# Side-chain swaps in a nanobody against a bacterial YdhG-like protein

The surface that this nanobody covered on its target, a bacterial YdhG-like domain-containing protein, was built from helices and loops, with acidic side chains lying among hydrophobic ones. All structures and outcomes described here were computed, and only experiments could confirm them.

Target sequence: MGKIKNPQVAKVFNNYPSHLRQKLMLLRQLVLDVASEHKISDTLEETLKWGEPSYLTKTGSTVRIDWKSSAPEQYAMYFHCQTRLLDTFKELYSDKLKFEGNRAIIFHQDDEIPIDEVKHCILLSLTYHDRKHLTMLGI

Starting nanobody sequence: EVQLVESGGGLVQPGGSLTLSCAASGFIGSIPKYAWYRQAPGKKRELVAFITKRGKTHYMDSVKGRFTISRDNAKNSVYLQMNSLRAEDTAVYYCAALTSRELGFSWGQGTLVTVSS

Predicted complex (target, then binder):
Amino acid sequence: MGKIKNPQVAKVFNNYPSHLRQKLMLLRQLVLDVASEHKISDTLEETLKWGEPSYLTKTGSTVRIDWKSSAPEQYAMYFHCQTRLLDTFKELYSDKLKFEGNRAIIFHQDDEIPIDEVKHCILLSLTYHDRKHLTMLGI
Amino acid sequence: EVQLVESGGGLVQPGGSLTLSCAASGFIGSIPKYAWYRQAPGKKRELVAFITKRGKTHYMDSVKGRFTISRDNAKNSVYLQMNSLRAEDTAVYYCAALTSRELGFSWGQGTLVTVSS
């Protein structure tokens, strides 16, 4: 599990309820795994956007993750709504993933995370600018 | 690991028809997307058509109106009906299946289609 080097991001993770923190740390690890496996770790930045842990690459659109006390039993991964990312995700994975609008994949605290499907969504976002001109993001 | 087996290739005269079939195995659940690609000698592999689990289709411009992609989820199979074949359609045709585990396509071995008098 990669150590959180940005202290402001670490503080946000430490403030999540313990059960949700474990889930959000798993989502974080999936982002790091995708970046490592596809050799884009050198450009990966972990920071906060709007108070949410955020993952940026030179070639991609930002991935965010968060938990909100207003919906305490769920957590989410967010994508920039101006991309067509969720349109593709819905076309491929609507039987495995739950979505909110055009910006979020929603996870319930009691459900297992569909690891392979989430990693694919992360990859598409982290490489979005290389793919945005291709039919269905080149997949 | 996903296994893809193509069939239905062969020699056909211009204007003729062929149906390509591809059977998929070695996975759990349903394949989100199948595609047919083709590669002529000395050329890059190019997308011919795809079909998603929800039924969205796409065709390259040169085959629109002549080729039809379809899938049978119960048989884990995808088909390419090729009508009004032309010499330019001569290529090895590859079945491809998108899987989340591989973060991309798995590929079949290919089946040769030759359109010649």

Numbering runs sequentially along each chain. Every swap was made in the binder, on the best design so far, which at first was the starting sequence.

## Trial 1: Leu98His

Carrying Leu98His, the modelled complex appeared far less stable than with the starting design. Leu98, in CDR3, had rested against the target's Leu92 and His120, whereas the variant could not be placed reliably. A polar imidazole probably suited this partly hydrophobic spot poorly.

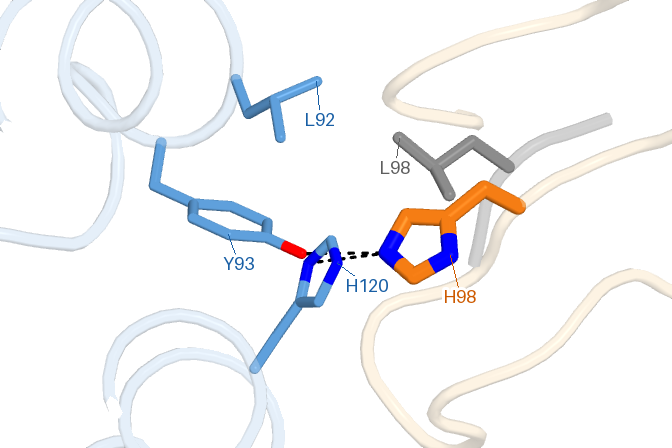
Leu98His, with the old side chain gray, the new one orange, and target Leu92, Tyr93 and His120 blue. Dashes in these pictures mark polar contacts in a single prediction; the text counts only contacts that most of the models share.

## Trial 2: Arg54Asn and Phe105Leu

Together, Arg54Asn and Phe105Leu were expected to lower affinity. In CDR2, Arg54 had touched target Glu91 and hydrogen-bonded to the backbone of Lys90, while Phe105 in CDR3 had met target Ile139. No dependable binding geometry emerged, and either shorter side chain could have been responsible.

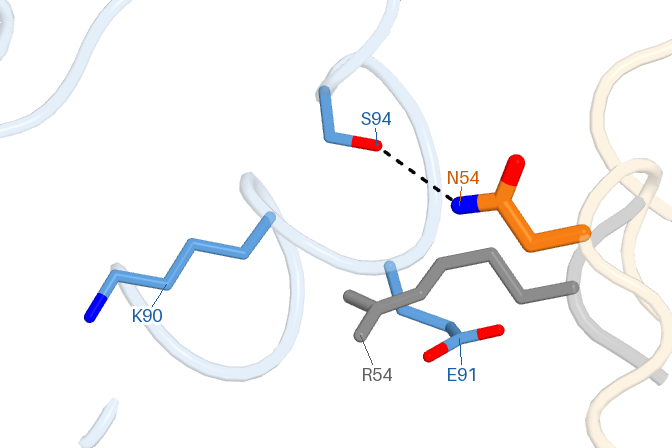
Arg54Asn beside target Lys90, Glu91 and Ser94.

## Trial 3: Phe50Ile

Against the best design so far, Phe50Ile gave much weaker predicted binding. The Phe50 ring in CDR2 had lain against target Thr135 and Met136. The variant's position was uncertain, but isoleucine plausibly could not replace that broad, flat face.

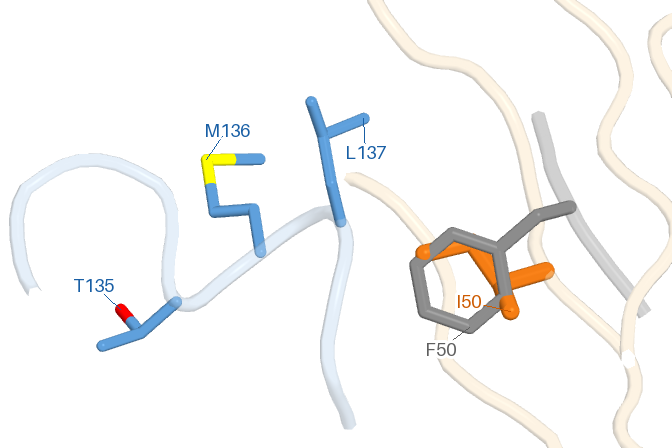
Phe50Ile near target Thr135, Met136 and Leu137.

## Trial 4: Lys53His and Arg101Tyr

This trial examined Lys53His with Arg101Tyr, and predicted binding was greatly diminished. Lys53 in CDR2 and Arg101 in CDR3 had formed salt bridges with target Asp95 and Asp116, respectively. The variant had no trustworthy placement, perhaps because it gave up both positive charges opposite an acidic surface.

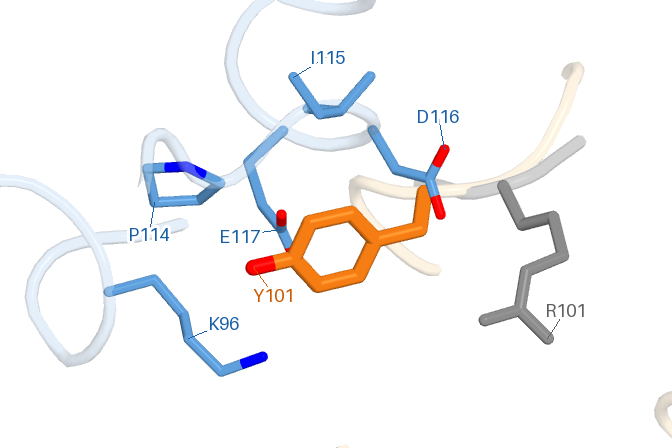
Arg101Tyr, laid onto the earlier design's pose, near target Lys96, Asp116 and Glu117.

## Trial 5: Leu103Phe

With Leu103Phe, the modelled complex appeared about as stable as with the best design so far. This CDR3 position still touched target His38, Lys119, His120 and Leu123, although binder Lys33 and Thr52 lost contact with target Met136. A ring apparently fitted without net benefit, and leucine stayed.

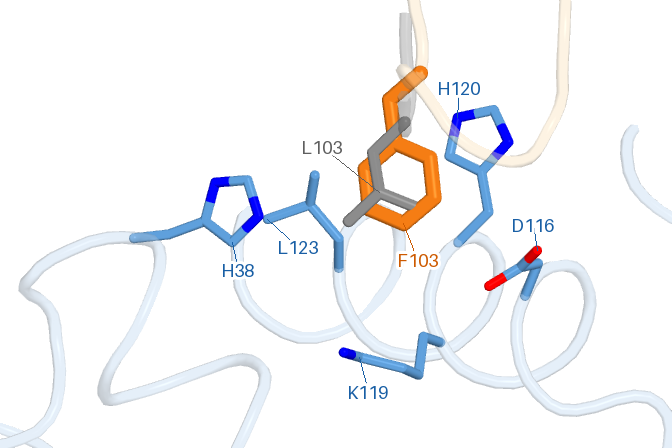
Leu103Phe among target His38, Lys119, His120 and Leu123.

## Trial 6: Ser100Ala

Ser100Ala was expected to raise affinity greatly. Ser100 in CDR3 had sat against target Tyr93, Asp116 and Glu117, hydrogen-bonding to the last. Alanine kept those neighbours without the hydrogen bond, so the contacts alone did not explain the gain. Possibly, stripping water from the serine hydroxyl had cost more than its bond repaid. Ala100 was carried forward.

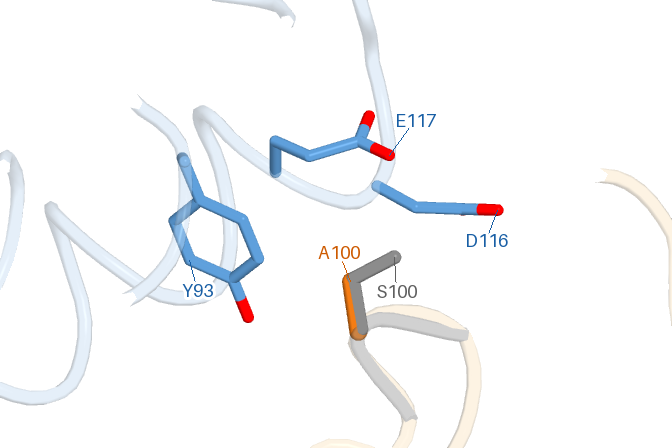
Ser100Ala against target Tyr93, Asp116 and Glu117.

## Trial 7: Lys33Ile and Ala100Tyr

Compared with the best design so far, Lys33Ile plus Ala100Tyr was predicted to bind far more weakly. Lys33 in CDR1 had touched target Met136 and Ile139 and hydrogen-bonded to the latter's backbone, which an isoleucine side chain cannot do. Tyrosine may also have overfilled the space around Ala100. Without a reliable structure, both explanations remained tentative.

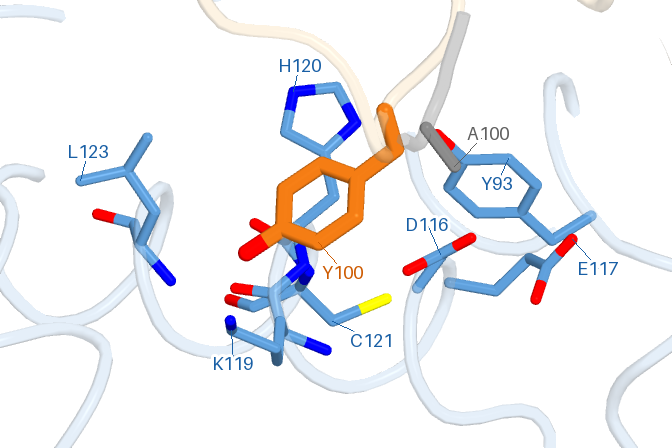
Ala100Tyr, superimposed on the earlier design's pose, near target Tyr93, Asp116, Glu117 and His120.

## Trial 8: Pro32Asn and Lys33Leu

Here Pro32Asn and Lys33Leu were examined in CDR1, and computed binding declined. Pro32 had nestled against target Leu92 and Tyr93, whereas asparagine hydrogen-bonded to the Leu92 backbone instead. Leu33 still reached target Met136 and Ile139 but lacked lysine's hydrogen bond, and binder Leu103 lost touch with target Leu123. Either swap could have contributed.

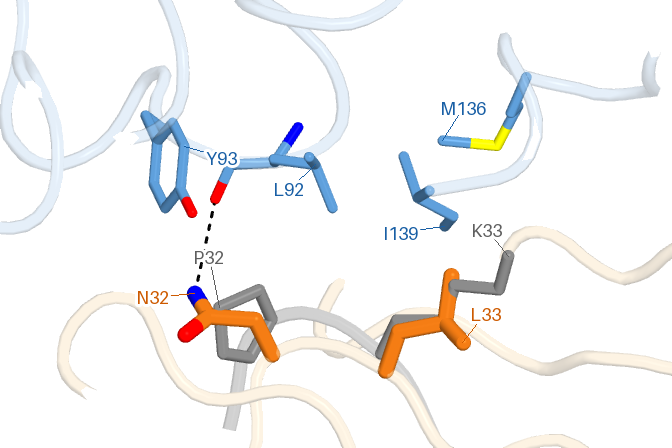
Pro32Asn and Lys33Leu with target Leu92, Tyr93, Met136 and Ile139.

## Trial 9: Leu103Ile

Carrying Leu103Ile, the modelled complex looked less stable than with the best design so far. Leucine had leaned on target Lys119, His120 and Leu123, but isoleucine only grazed His38. The two are isomers, so shape probably mattered: branching next to the backbone may have kept isoleucine from reaching the same patch.

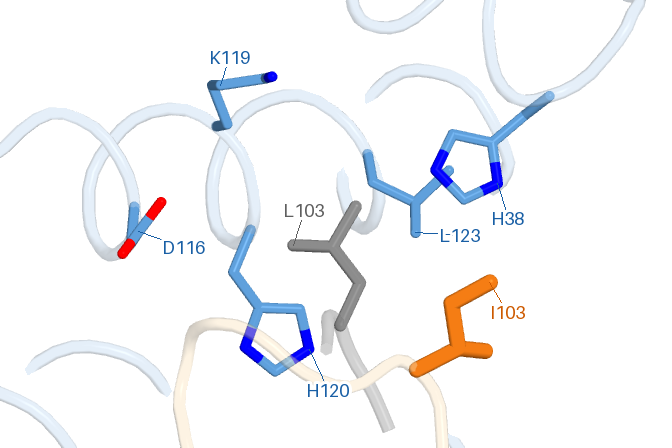
Leu103Ile beside target His38, Lys119, His120 and Leu123.

## Trial 10: Leu98Phe and Glu102Leu

Leu98Phe and Glu102Leu, both in CDR3, were expected to raise affinity. Phe98 stayed against target His120 and exchanged Leu92 for Ile139, while position 102 made no lasting target contact before or after. Binder Lys53 and Arg54 gained packing against target Asp95 and Ser94, respectively. However, Arg54 lost its hydrogen bond to target Lys90, and binder Lys33 and Phe105 parted from target Met136 and Ile139, respectively.

The larger nonpolar ring may have filled its site better, or removing a negative charge may have eased repulsion from the acidic surface. Both swaps were kept.

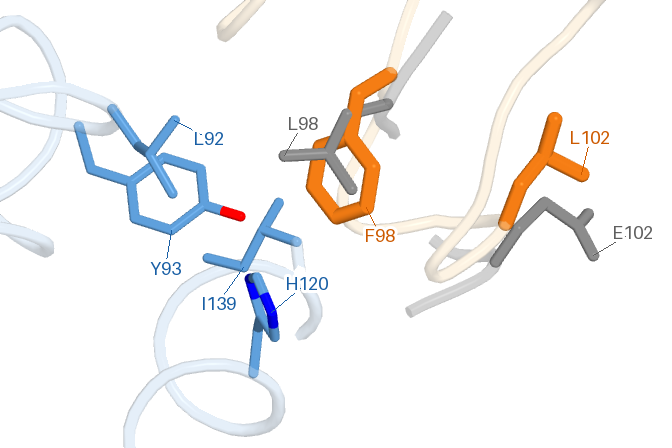
Leu98Phe and Glu102Leu with target Leu92, Tyr93, His120 and Ile139.

## Trial 11: Ser30Arg and Phe50Val

Relative to the best design so far, Ser30Arg with Phe50Val gave far weaker predicted binding. At CDR1 position 30, both residues merely brushed target Asp95. Val50 lost the ring's hold on target Thr135 and Met136, while binder Arg54 slipped from target Ser94 and binder Phe98 from target Ile139. Given the Phe50Ile result, valine seemed the likelier cause.

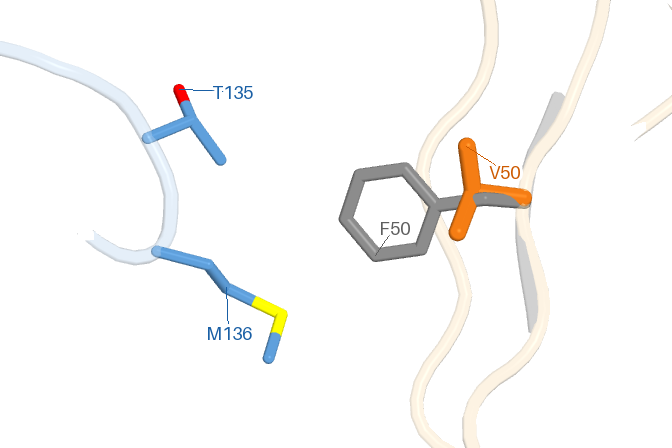
Phe50Val opposite target Thr135 and Met136.

## Trial 12: His58Thr and Phe98Ile

His58Thr and Phe98Ile were examined together, and predicted binding fell sharply. In CDR2, Thr58 no longer held target Thr135, and Ile98 kept target Ile139 but lost His120. Binder Arg54 traded target Ser94 for a salt bridge with Glu91, and binder Lys33 regained target Met136. Those gains apparently could not offset removing both rings.

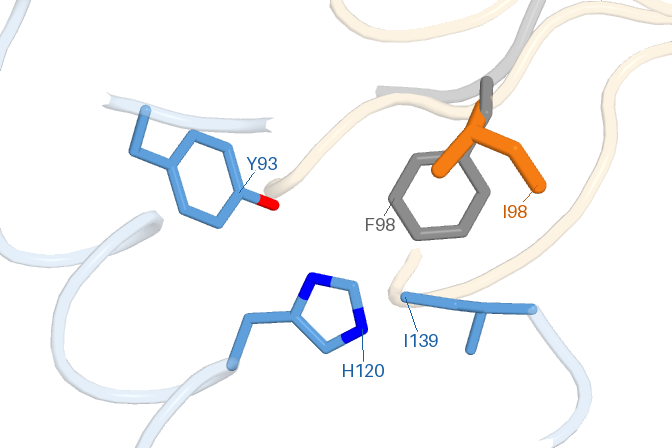
Phe98Ile near target Tyr93, His120 and Ile139.

## Trial 13: Pro32Leu and Phe50Leu

With Pro32Leu and Phe50Leu, the computed complex appeared much less stable than with the best design so far. Proline had covered target Leu92 and Tyr93, and phenylalanine Thr135 and Met136. The variant found no convincing placement, suggesting that hydrophobicity alone was insufficient at one or both sites.

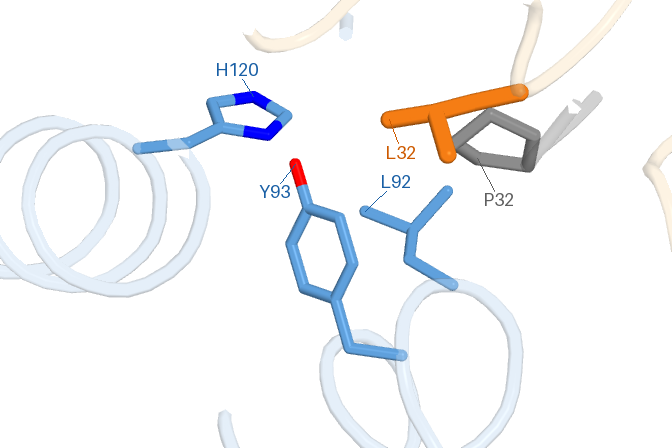
Pro32Leu beside target Leu92, Tyr93 and His120.

## Trial 14: Lys53Tyr and Leu103Tyr

Lys53Tyr and Leu103Tyr were expected to increase affinity. Tyr53 gave up the salt bridge to target Asp95 but stayed against it, and its backbone hydrogen-bonded to that of target Glu91. Leu103 had by then touched only target His120, whereas Tyr103 also reached His38, Lys119 and Leu123 and hydrogen-bonded to Glu37.

Since phenylalanine had been neutral at 103 in an earlier design, the hydroxyl may have mattered, although neither tyrosine was tested alone. Both were carried forward.

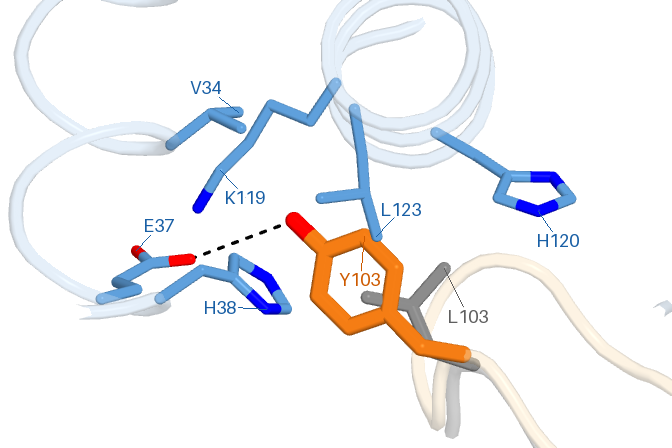
Leu103Tyr among target Glu37, His38, Lys119, His120 and Leu123.

## Trial 15: Pro32Asn

Set against the best design so far, Pro32Asn was predicted to bind far more weakly. Asparagine retained contact with target Leu92 and Tyr93 and added a hydrogen bond to the Leu92 backbone, but binder Tyr103 lost its bond to target Glu37. These changes hardly explained so large a drop. Proline's rigid, nonpolar ring may have both steadied CDR1 and suited its hydrophobic neighbours.

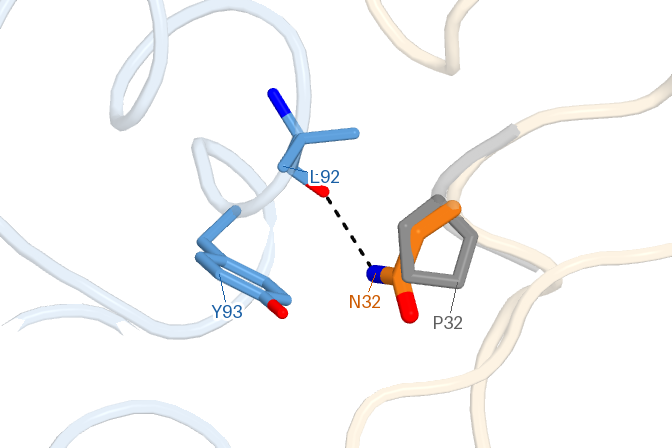
Pro32Asn against target Leu92 and Tyr93.

## The overall best design

The best design came from trial 14 and carried Lys53Tyr, Leu98Phe, Ser100Ala, Glu102Leu and Leu103Tyr. Its predicted binding was far better than that of the start, and its interface was modelled with confidence.

Final sequence: EVQLVESGGGLVQPGGSLTLSCAASGFIGSIPKYAWYRQAPGKKRELVAFITYRGKTHYMDSVKGRFTISRDNAKNSVYLQMNSLRAEDTAVYYCAAFTARLYGFSWGQGTLVTVSS

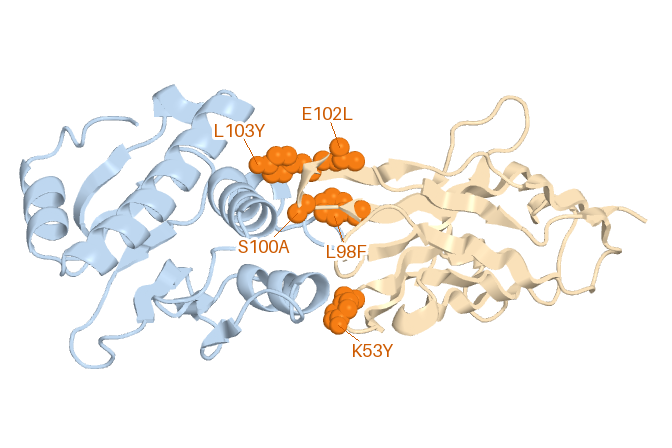
The whole final complex, with the target pale blue, the binder pale orange, and side chains that differ from the start as orange spheres.

## What this target wants from a binder

The predictions favored a small, nonpolar alanine at binder position 100, facing target Tyr93, Asp116 and Glu117. They also favored proline at 32 over target Leu92 and Tyr93, and an aromatic ring at 50 over target Thr135 and Met136. Single swaps supported each of these preferences.

Paired swaps pointed, less certainly, to phenylalanine at 98 against target His120 and Ile139, an uncharged residue at 102, tyrosine at 53 beside target Asp95, and tyrosine at 103 within reach of target Glu37. Binder Lys33, Arg54, His58 and Arg101 also lined the interface and seemed worth keeping, though each was only changed alongside another residue.

The predictions argued against aliphatic replacements at 50, histidine at 98, isoleucine at 103, asparagine at 32 and, probably, bulk at 100. Overall, they favored side chains whose shape and polarity matched their site, and an extra hydrogen bond was no guarantee of improvement.